# Shaping a nanobody against a PepSY-like protein

The target, a beta-lactamase-inhibitor-like, PepSY-like protein from Bacteroidota, poses a problem of mixed chemistry. Its strands place greasy side chains beside charged and polar ones, so a binder must cover the former without stranding the latter away from water. All structures and binding effects here come from computation, and none has been measured.

Target sequence: MKKIFLGLLAATVLWSCNFLNKGYQDSESFKELKEELIKKFGKDAYYTSFTIANDKNATIVSVTETDNPSSLKMAEWMKLNGVWKQNADVTLEVSEGSKAEDFMFQLDKTMNMELLGKLVDEAKQKVISEKNIKEVNVKMVSFSAPDDGDFSHAQYYIIIEPKQGGTDFKFSYNLDGTLAKFDY

Starting nanobody: QVQLVESGGGSVQAGGSLRLSCAASGNKGYKFLMGWFRQAPGKEREGVAALLVSDEEPYYADSVKGRFTVSLDNAKNTVYLQMNSLKPEDTALYYCAAFVVLRGSKRSLLSFKIYWGQGTQVTVSA

Structure prediction before any mutation:
Amino acid sequence: MKKIFLGLLAATVLWSCNFLNKGYQDSESFKELKEELIKKFGKDAYYTSFTIANDKNATIVSVTETDNPSSLKMAEWMKLNGVWKQNADVTLEVSEGSKAEDFMFQLDKTMNMELLGKLVDEAKQKVISEKNIKEVNVKMVSFSAPDDGDFSHAQYYIIIEPKQGGTDFKFSYNLDGTLAKFDY
Amino acid sequence: QVQLVESGGGSVQAGGSLRLSCAASGNKGYKFLMGWFRQAPGKEREGVAALLVSDEEPYYADSVKGRFTVSLDNAKNTVYLQMNSLKPEDTALYYCAAFVVLRGSKRSLLSFKIYWGQGTQVTVSA
């Protein structure tokens, strides 16, 4: 009885939320997202990609993760309006003799979610102040494992868009948080 | 790009039924969620019903649960909304949406975009 009631309540509550909300617009929300990822996938999960995408009316978080790197079996997950669903199964291809882990990242070991949140705040402020734009939104944030397994050149990507429309502002940051590229 | 074309709107009396169709065309990325949104005059656009393409798991707004059914014909790239027991409050412009994941030039970089149809009017008279 408890399991049935909890399942029904959980489904009802999750669906009653408006799934057309923008999210992950500041460093505080990235700290919360980190805790959510740890709760959902475990603190030792391995990933090949992490993406936040905001469109006019929706926010999606996408990750590709595994608990067992040597299996080469990964899952692509999407979060929309508070709900995680597996979108696809993914098989990772690695060169013979390579360790799958070398082509993956872990939270707080390689990809620093809290630093990424701070970089989002910095990127927004740079656009507001330097381009004299009143309000901006985070359009996309991503981090992906390099195809060659060389994380020394891995970068955080952030796209900032003006709320009123106009050009996208694209930022690439090195793992240490230094700005590598700013395009618009 | 992806184009979405809605059809099946019209006028009906309260208690009636309508079936909306949304045909998707174009070949860009893959659609992971498709669904229906509506906007009544003077109101914000709201979600009505949607489903994940991978397992066809449906999601419904509370206001339509039990009355509306969303479904997918993958072979035709078409999503449907069966609307039963219609109420005057259901009067709105109904939009189809497709949530599409686009892979970039590198396999580890994903892009995401929402495509919208032009809308089809549903009017429910008392």

Numbering runs sequentially along each chain rather than following an antibody scheme. Each step modifies the running best and is compared with it, and substitutions carry forward only where stated.

## Step 1: p.Tyr59Asn and p.Leu110Asp

The starting nanobody has no reliable pose, so neither its CDR2 Tyr59 nor its CDR3 Leu110 has known partners. With Asn and Asp in their places, predicted affinity is lower. The pose remains uncertain, leaving no contacts to explain the loss.

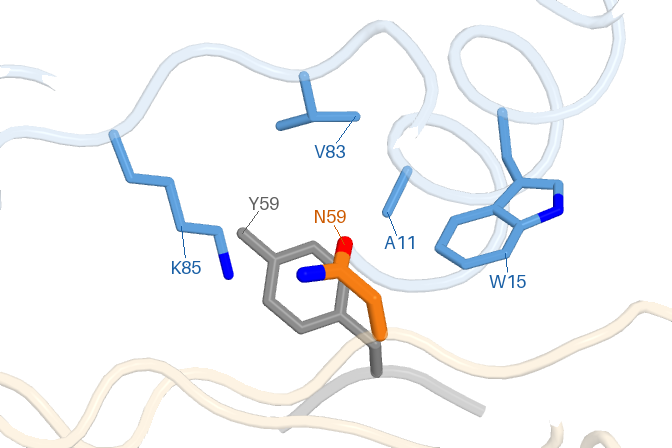
Binder p.Tyr59Asn near target Trp15, Val83 and Lys85, with the old side chain gray, the new one orange and target residues blue. Only one of the repeated predictions is pictured each time, with dashes for its possible hydrogen bonds; only those that persist from model to model count as bonds in the text.

## Step 2: p.Glu57Lys and p.Ser108Arg

Binder Glu57 in CDR2 and Ser108 in CDR3, both without assignable contacts, become positively charged. Predicted affinity is about the same, and no dependable pose emerges.

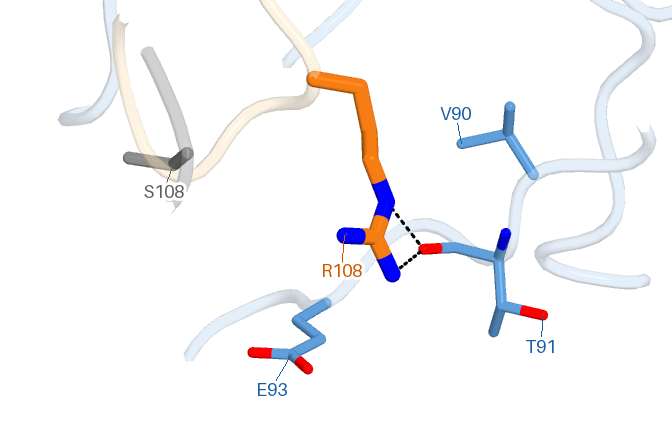
Binder p.Ser108Arg with target Val90, Thr91 and Glu93, the old binder overlaid on the new pose.

## Step 3: p.Leu52Pro and p.Glu57Tyr

Proline and tyrosine replace the binder's Leu52 and Glu57, CDR2 residues with no established partners. The pair leaves predicted binding essentially unchanged and the placement unresolved.

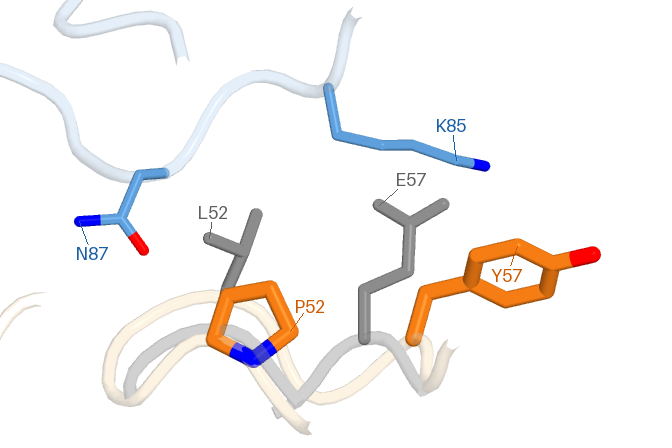
Binder p.Leu52Pro and p.Glu57Tyr with target Lys85 and Asn87, the old binder overlaid on the new pose.

## Step 4: p.Phe112His

Binder Phe112 in CDR3, whose contacts are undefined, becomes a more polar ring. Predicted affinity hardly moves. His112 does settle against target Thr51, Ile60 and Met78 and hydrogen-bonds to Ser62, but these contacts bring no evident advantage.

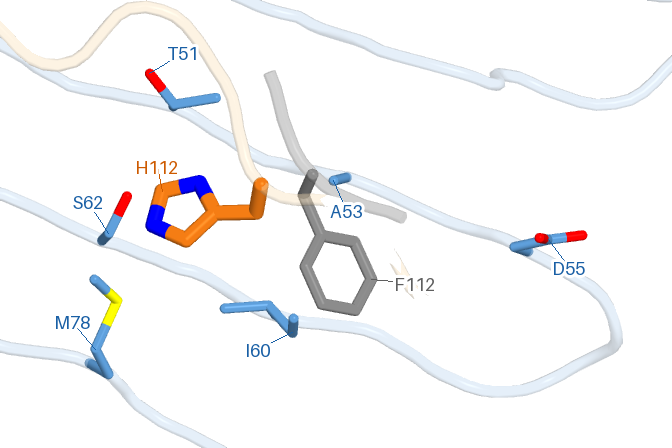
Binder p.Phe112His among target Thr51, Ile60, Ser62 and Met78.

## Step 5: p.Ser108Arg

Binder Ser108, still without defined partners, becomes arginine on its own. This is predicted to improve binding greatly, and the design becomes the running best.

Arg108 lies against target Ser144, hydrogen-bonds to the Ala145 backbone and forms a salt bridge with Asp147. Its long, charged side chain probably anchors CDR3 to a loop that serine cannot hold. The accompanying p.Glu57Lys apparently masked this benefit in step 2.

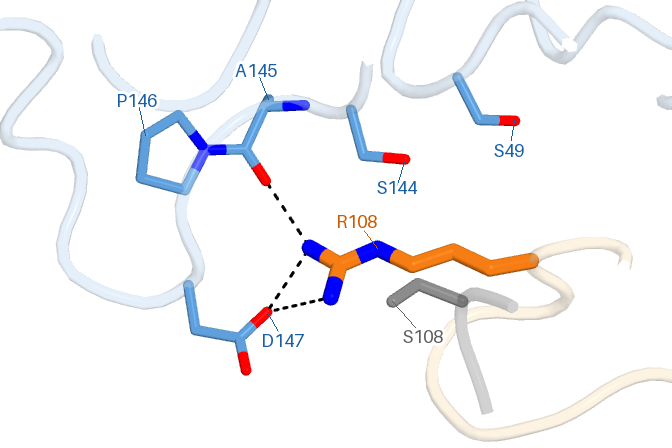
Binder p.Ser108Arg beside target Ser144, Ala145 and Asp147, the old binder overlaid on the new pose.

## Step 6: p.Phe32Trp

In CDR1, binder Phe32 rests on target Ile60 and Met78. With tryptophan there, predicted affinity is much lower.

Trp32 keeps both contacts and adds a hydrogen bond to target Asn87, but the pose shifts. Binder Arg103 loses its hydrogen bond to target Ser62 and its packing on Glu76, and binder Phe112 leaves target Ala58. The larger ring seems to pry neighboring contacts apart.

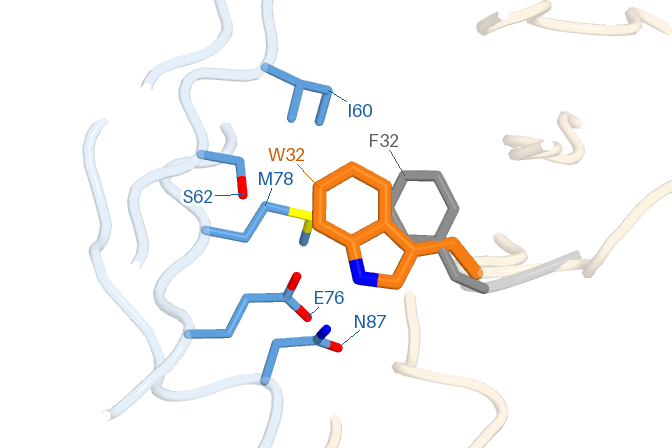
Binder p.Phe32Trp with target Ile60, Met78 and Asn87, the old binder overlaid on the new pose.

## Step 7: p.Val101Leu and p.Leu110Ile

The binder's CDR3 residues Val101 and Leu110 only graze target Ile60 and Met140, respectively. Changing them to leucine and isoleucine is predicted to impair binding. Both contacts stay marginal, with Leu101 also brushing target Met78, while the pose moves and binder Tyr59 meets target Val83 and Lys85. The shift may be costly, but neither substitution can be singled out.

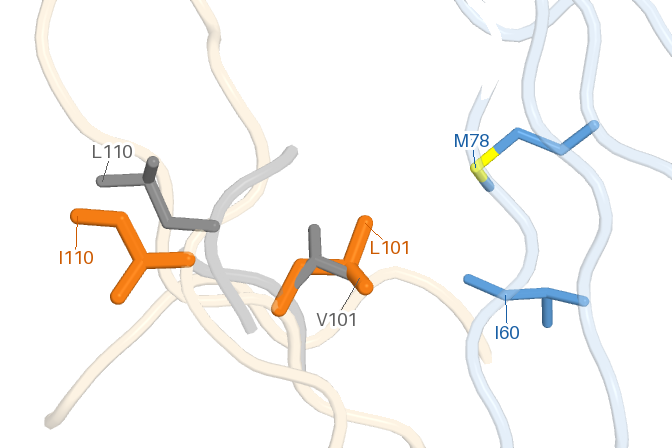
Binder p.Val101Leu and p.Leu110Ile, with target Ile60 and Met78 drawn.

## Step 8: p.Phe112Met and p.Lys113His

Binder Phe112 now covers target Ala53, Asn54, Asp55, Ala58, Thr59 and Ile60, while its neighbor Lys113 skims target Asp55. With methionine and histidine, predicted affinity is far lower, and the pose is no longer reliable. Losing the broad ring is a plausible cause, though removing positive charge near an aspartate may contribute.

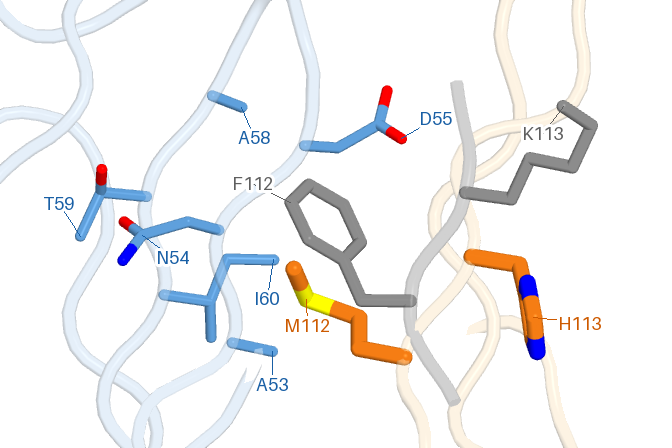
Binder p.Phe112Met and p.Lys113His near target Ala53, Asp55, Ala58 and Ile60.

## Step 9: p.Leu52Tyr and p.Ser54Val

In CDR2, binder Leu52 leans on target Lys85 and binder Ser54 has no lasting partner. With tyrosine and valine, predicted affinity is higher, and both are kept in the running best.

Tyr52 packs against target Val83 and Lys85 and hydrogen-bonds to the Leu80 backbone, while Val54 meets target Asn87. Binder Phe32, Tyr59 and Val101 also gain packing on target Leu80, Val83 and Met78, respectively. The pair appears to seat the nanobody more snugly, though the credit cannot be divided.

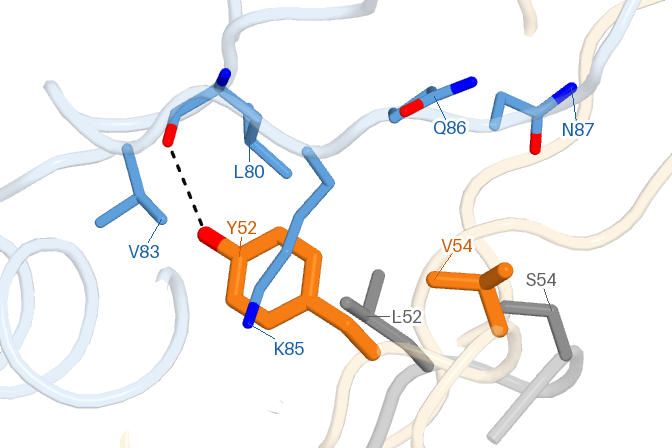
Binder p.Leu52Tyr and p.Ser54Val against target Leu80, Val83, Lys85 and Asn87.

## Step 10: p.Phe112His

Binder Phe112, spanning the target patch from Ala53 to Ile60, again becomes histidine. In this background the substitution is predicted to impair binding severely.

His112 contacts target Thr51, Ala53, Ile60 and Met78 and hydrogen-bonds to Ser62. The pose shifts, and binder Arg103, Arg107 and Arg108 lose interactions with target Ser62, Glu76 and Ser144, respectively. Histidine may compete with Arg103 for the serine. Step 4 was probably neutral because there was no settled interface to disrupt.

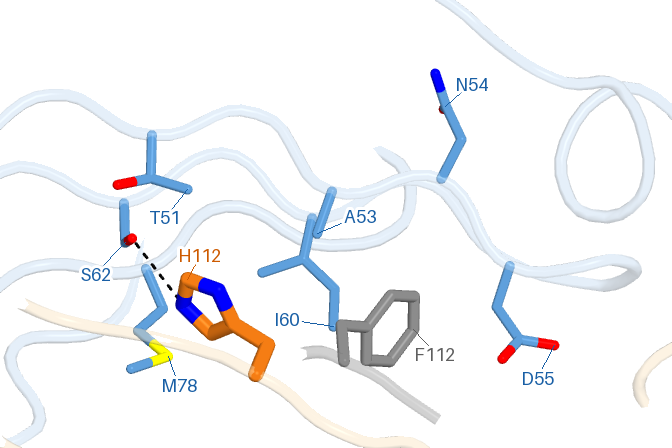
Binder p.Phe112His among target Thr51, Ala53, Asp55, Ile60 and Ser62.

## Step 11: p.Glu57Asp and p.Leu109Phe

Binder Glu57 forms a salt bridge with target Lys85, and binder Leu109 in CDR3 sits on target Thr51. Aspartate and phenylalanine together give lower predicted affinity.

Asp57 preserves the bridge, whereas Phe109 moves to target Met140, Ser142 and Tyr157. Despite gains elsewhere, binder Phe32 loses target Ile60 and binder Tyr59 loses target Val83. The relocated ring is the likelier culprit, but the pair cannot establish that.

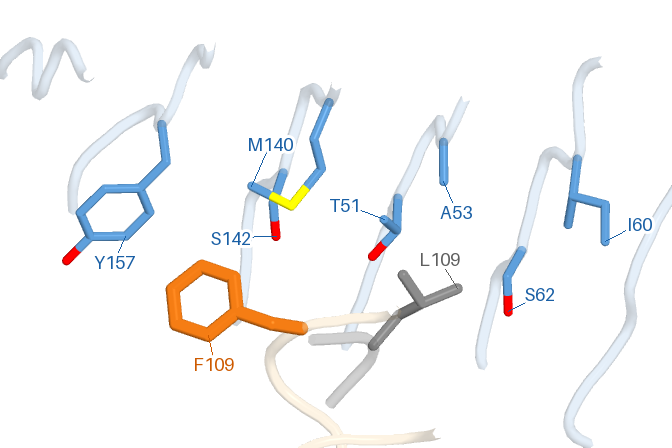
Binder p.Leu109Phe with target Thr51, Met140, Ser142 and Tyr157.

## Step 12: p.Leu33Val

Binder Leu33 in CDR1 touches target Leu80. Shortening it to valine makes little difference to predicted affinity. Val33 retains that contact and adds target Phe19, suggesting that either aliphatic side chain serves this greasy spot.

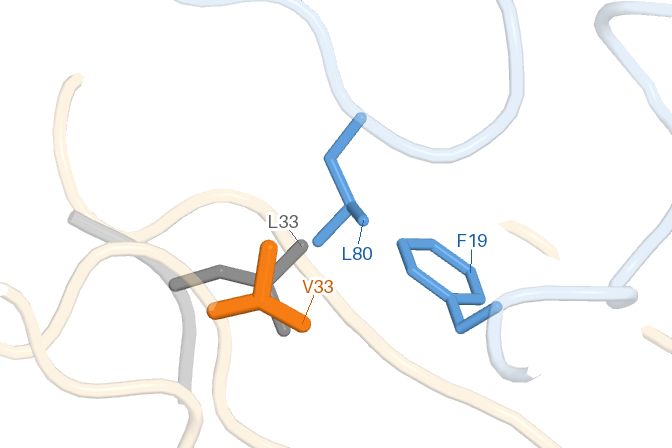
Binder p.Leu33Val beside target Phe19 and Leu80.

## Step 13: p.Leu109Phe

Binder Leu109, resting on target Thr51, becomes phenylalanine alone. Predicted affinity is lower.

The ring again leaves target Thr51 for Met140. Some packing appears elsewhere, but binder Phe32 loses target Ile60, and binder Arg108 loses its hydrogen bond to the target's Ala145 backbone. The ring seems too bulky for leucine's place, and this substitution could account for step 11 by itself.

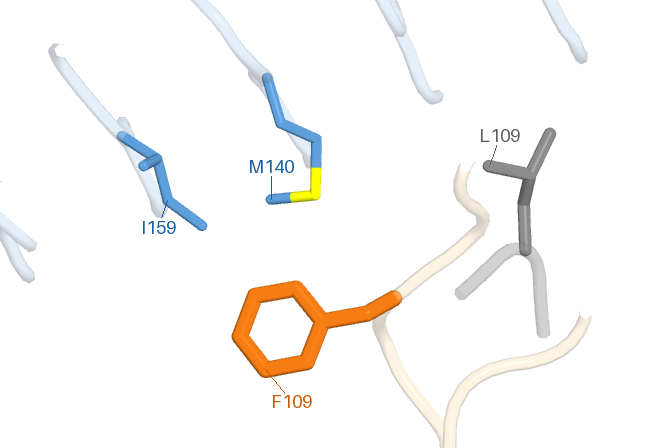
Binder p.Leu109Phe near target Met140 and Ile159, the old binder overlaid on the new pose.

## Step 14: p.Tyr52Ile

Binder Tyr52 hydrogen-bonds to the target's Leu80 backbone and lies against Val83 and Lys85. Isoleucine here is predicted to impair binding. It keeps only target Lys85, as leucine did, which suggests that tyrosine's reach and hydroxyl matter beyond simple hydrophobicity.

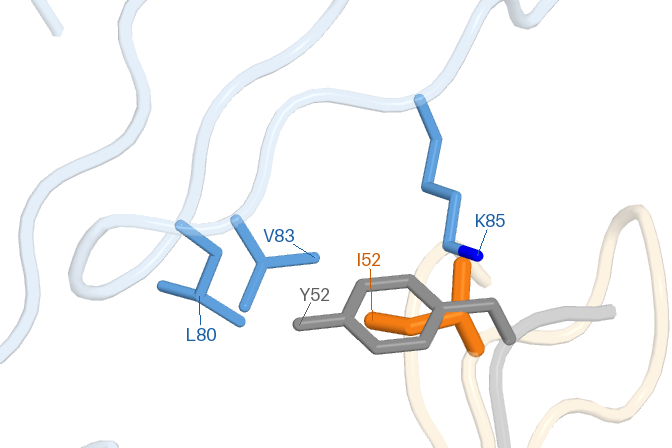
Binder p.Tyr52Ile with target Leu80, Val83 and Lys85.

## Step 15: p.Val54Leu

Binder Val54 sits against target Asn87. When it is lengthened to leucine, predicted affinity is lower.

Leu54 only brushes target Gln86 and Asn87. Binder Tyr52 loses its hydrogen bond and its packing on target Val83, and binder Phe32 loses target Ile60. Compact valine probably lets CDR2 lie closer.

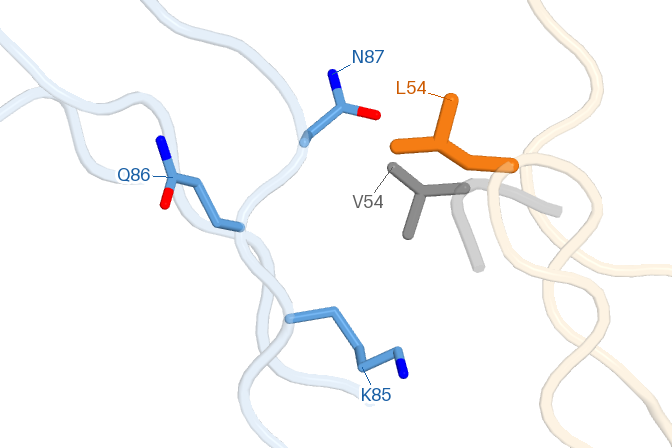
Binder p.Val54Leu near target Lys85, Gln86 and Asn87.

## Step 16: p.Phe32Ile

Binder Phe32 covers target Ile60, Met78 and Leu80. Isoleucine leaves predicted affinity roughly level. Ile32 gives up Ile60 but holds the other two, and new packing, including binder Tyr52 on target Leu80, may compensate. Taken with step 6, this position seems to tolerate shrinking better than growing.

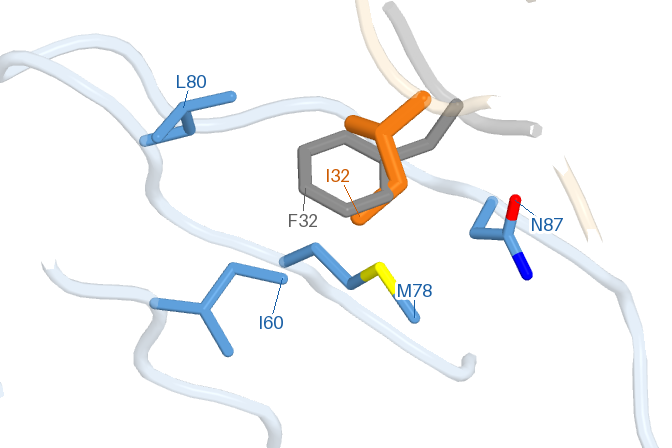
Binder p.Phe32Ile with target Ile60, Met78 and Leu80.

## Step 17: p.Tyr52Arg and p.Leu109Phe

Binder Tyr52 engages target Leu80, Val83 and Lys85, and binder Leu109 contacts target Thr51. Arginine and phenylalanine together are predicted to impair binding sharply.

Arg52 retains only target Lys85, a like charge, and Phe109 moves to target Tyr157. The pose shifts, separating binder Phe37 from target Leu20, binder Phe99 from target Leu80 and binder Arg108 from the target's Ala145 backbone. The loss exceeds that of p.Leu109Phe alone, so arginine probably adds a cost through repulsion and the loss of tyrosine's contacts.

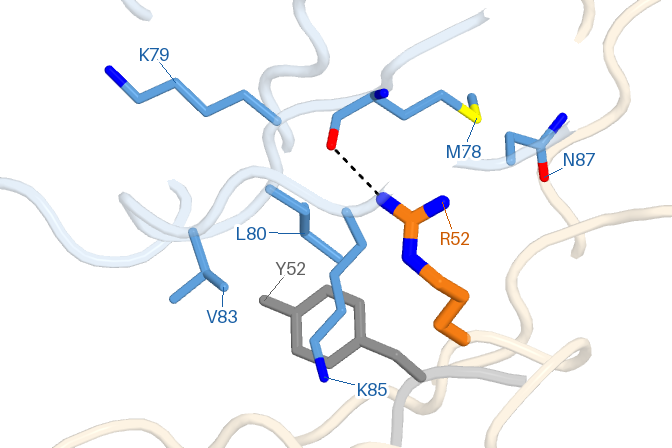
Binder p.Tyr52Arg near target Leu80, Val83 and Lys85.

## What this target wants

The best design is that of step 9, carrying p.Leu52Tyr, p.Ser54Val and p.Ser108Arg. Its modelled interface is confident, and its predicted affinity is far higher than the starting nanobody's.

Final nanobody: QVQLVESGGGSVQAGGSLRLSCAASGNKGYKFLMGWFRQAPGKEREGVAALYVVDEEPYYADSVKGRFTVSLDNAKNTVYLQMNSLKPEDTALYYCAAFVVLRGSKRRLLSFKIYWGQGTQVTVSA

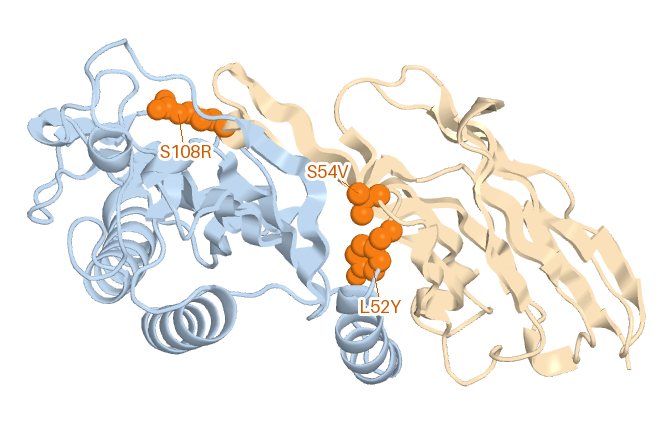
The final complex, with the target pale blue, the binder pale orange and side chains that differ from the start shown as orange spheres.

The predictions favor a hydrophobic center with matched charges around it. Binder Phe32, Leu33, Phe99 and Val101 cover target Ile60, Met78 and Leu80, with isoleucine tolerated at 32 and valine at 33. Binder Phe112 spreads across the patch around target Ala53 and Ala58. In CDR2, the favored residues are tyrosine at 52, bonding to the target's Leu80 backbone, and compact valine at 54.

Among the charges, binder Arg108 facing target Asp147 has the clearest support. Binder Arg103 and Arg107 pair with target Glu76, and binder Asp55 and Glu57 with target Lys85, although none of these is varied alone.

The predictions argue against extra bulk at binder positions 32, 54 and 109, against replacing Tyr52 or Phe112, and probably against positive charge facing target Lys85. They favor side chains that preserve the existing pose over those that gain a hydrogen bond by displacing their neighbors.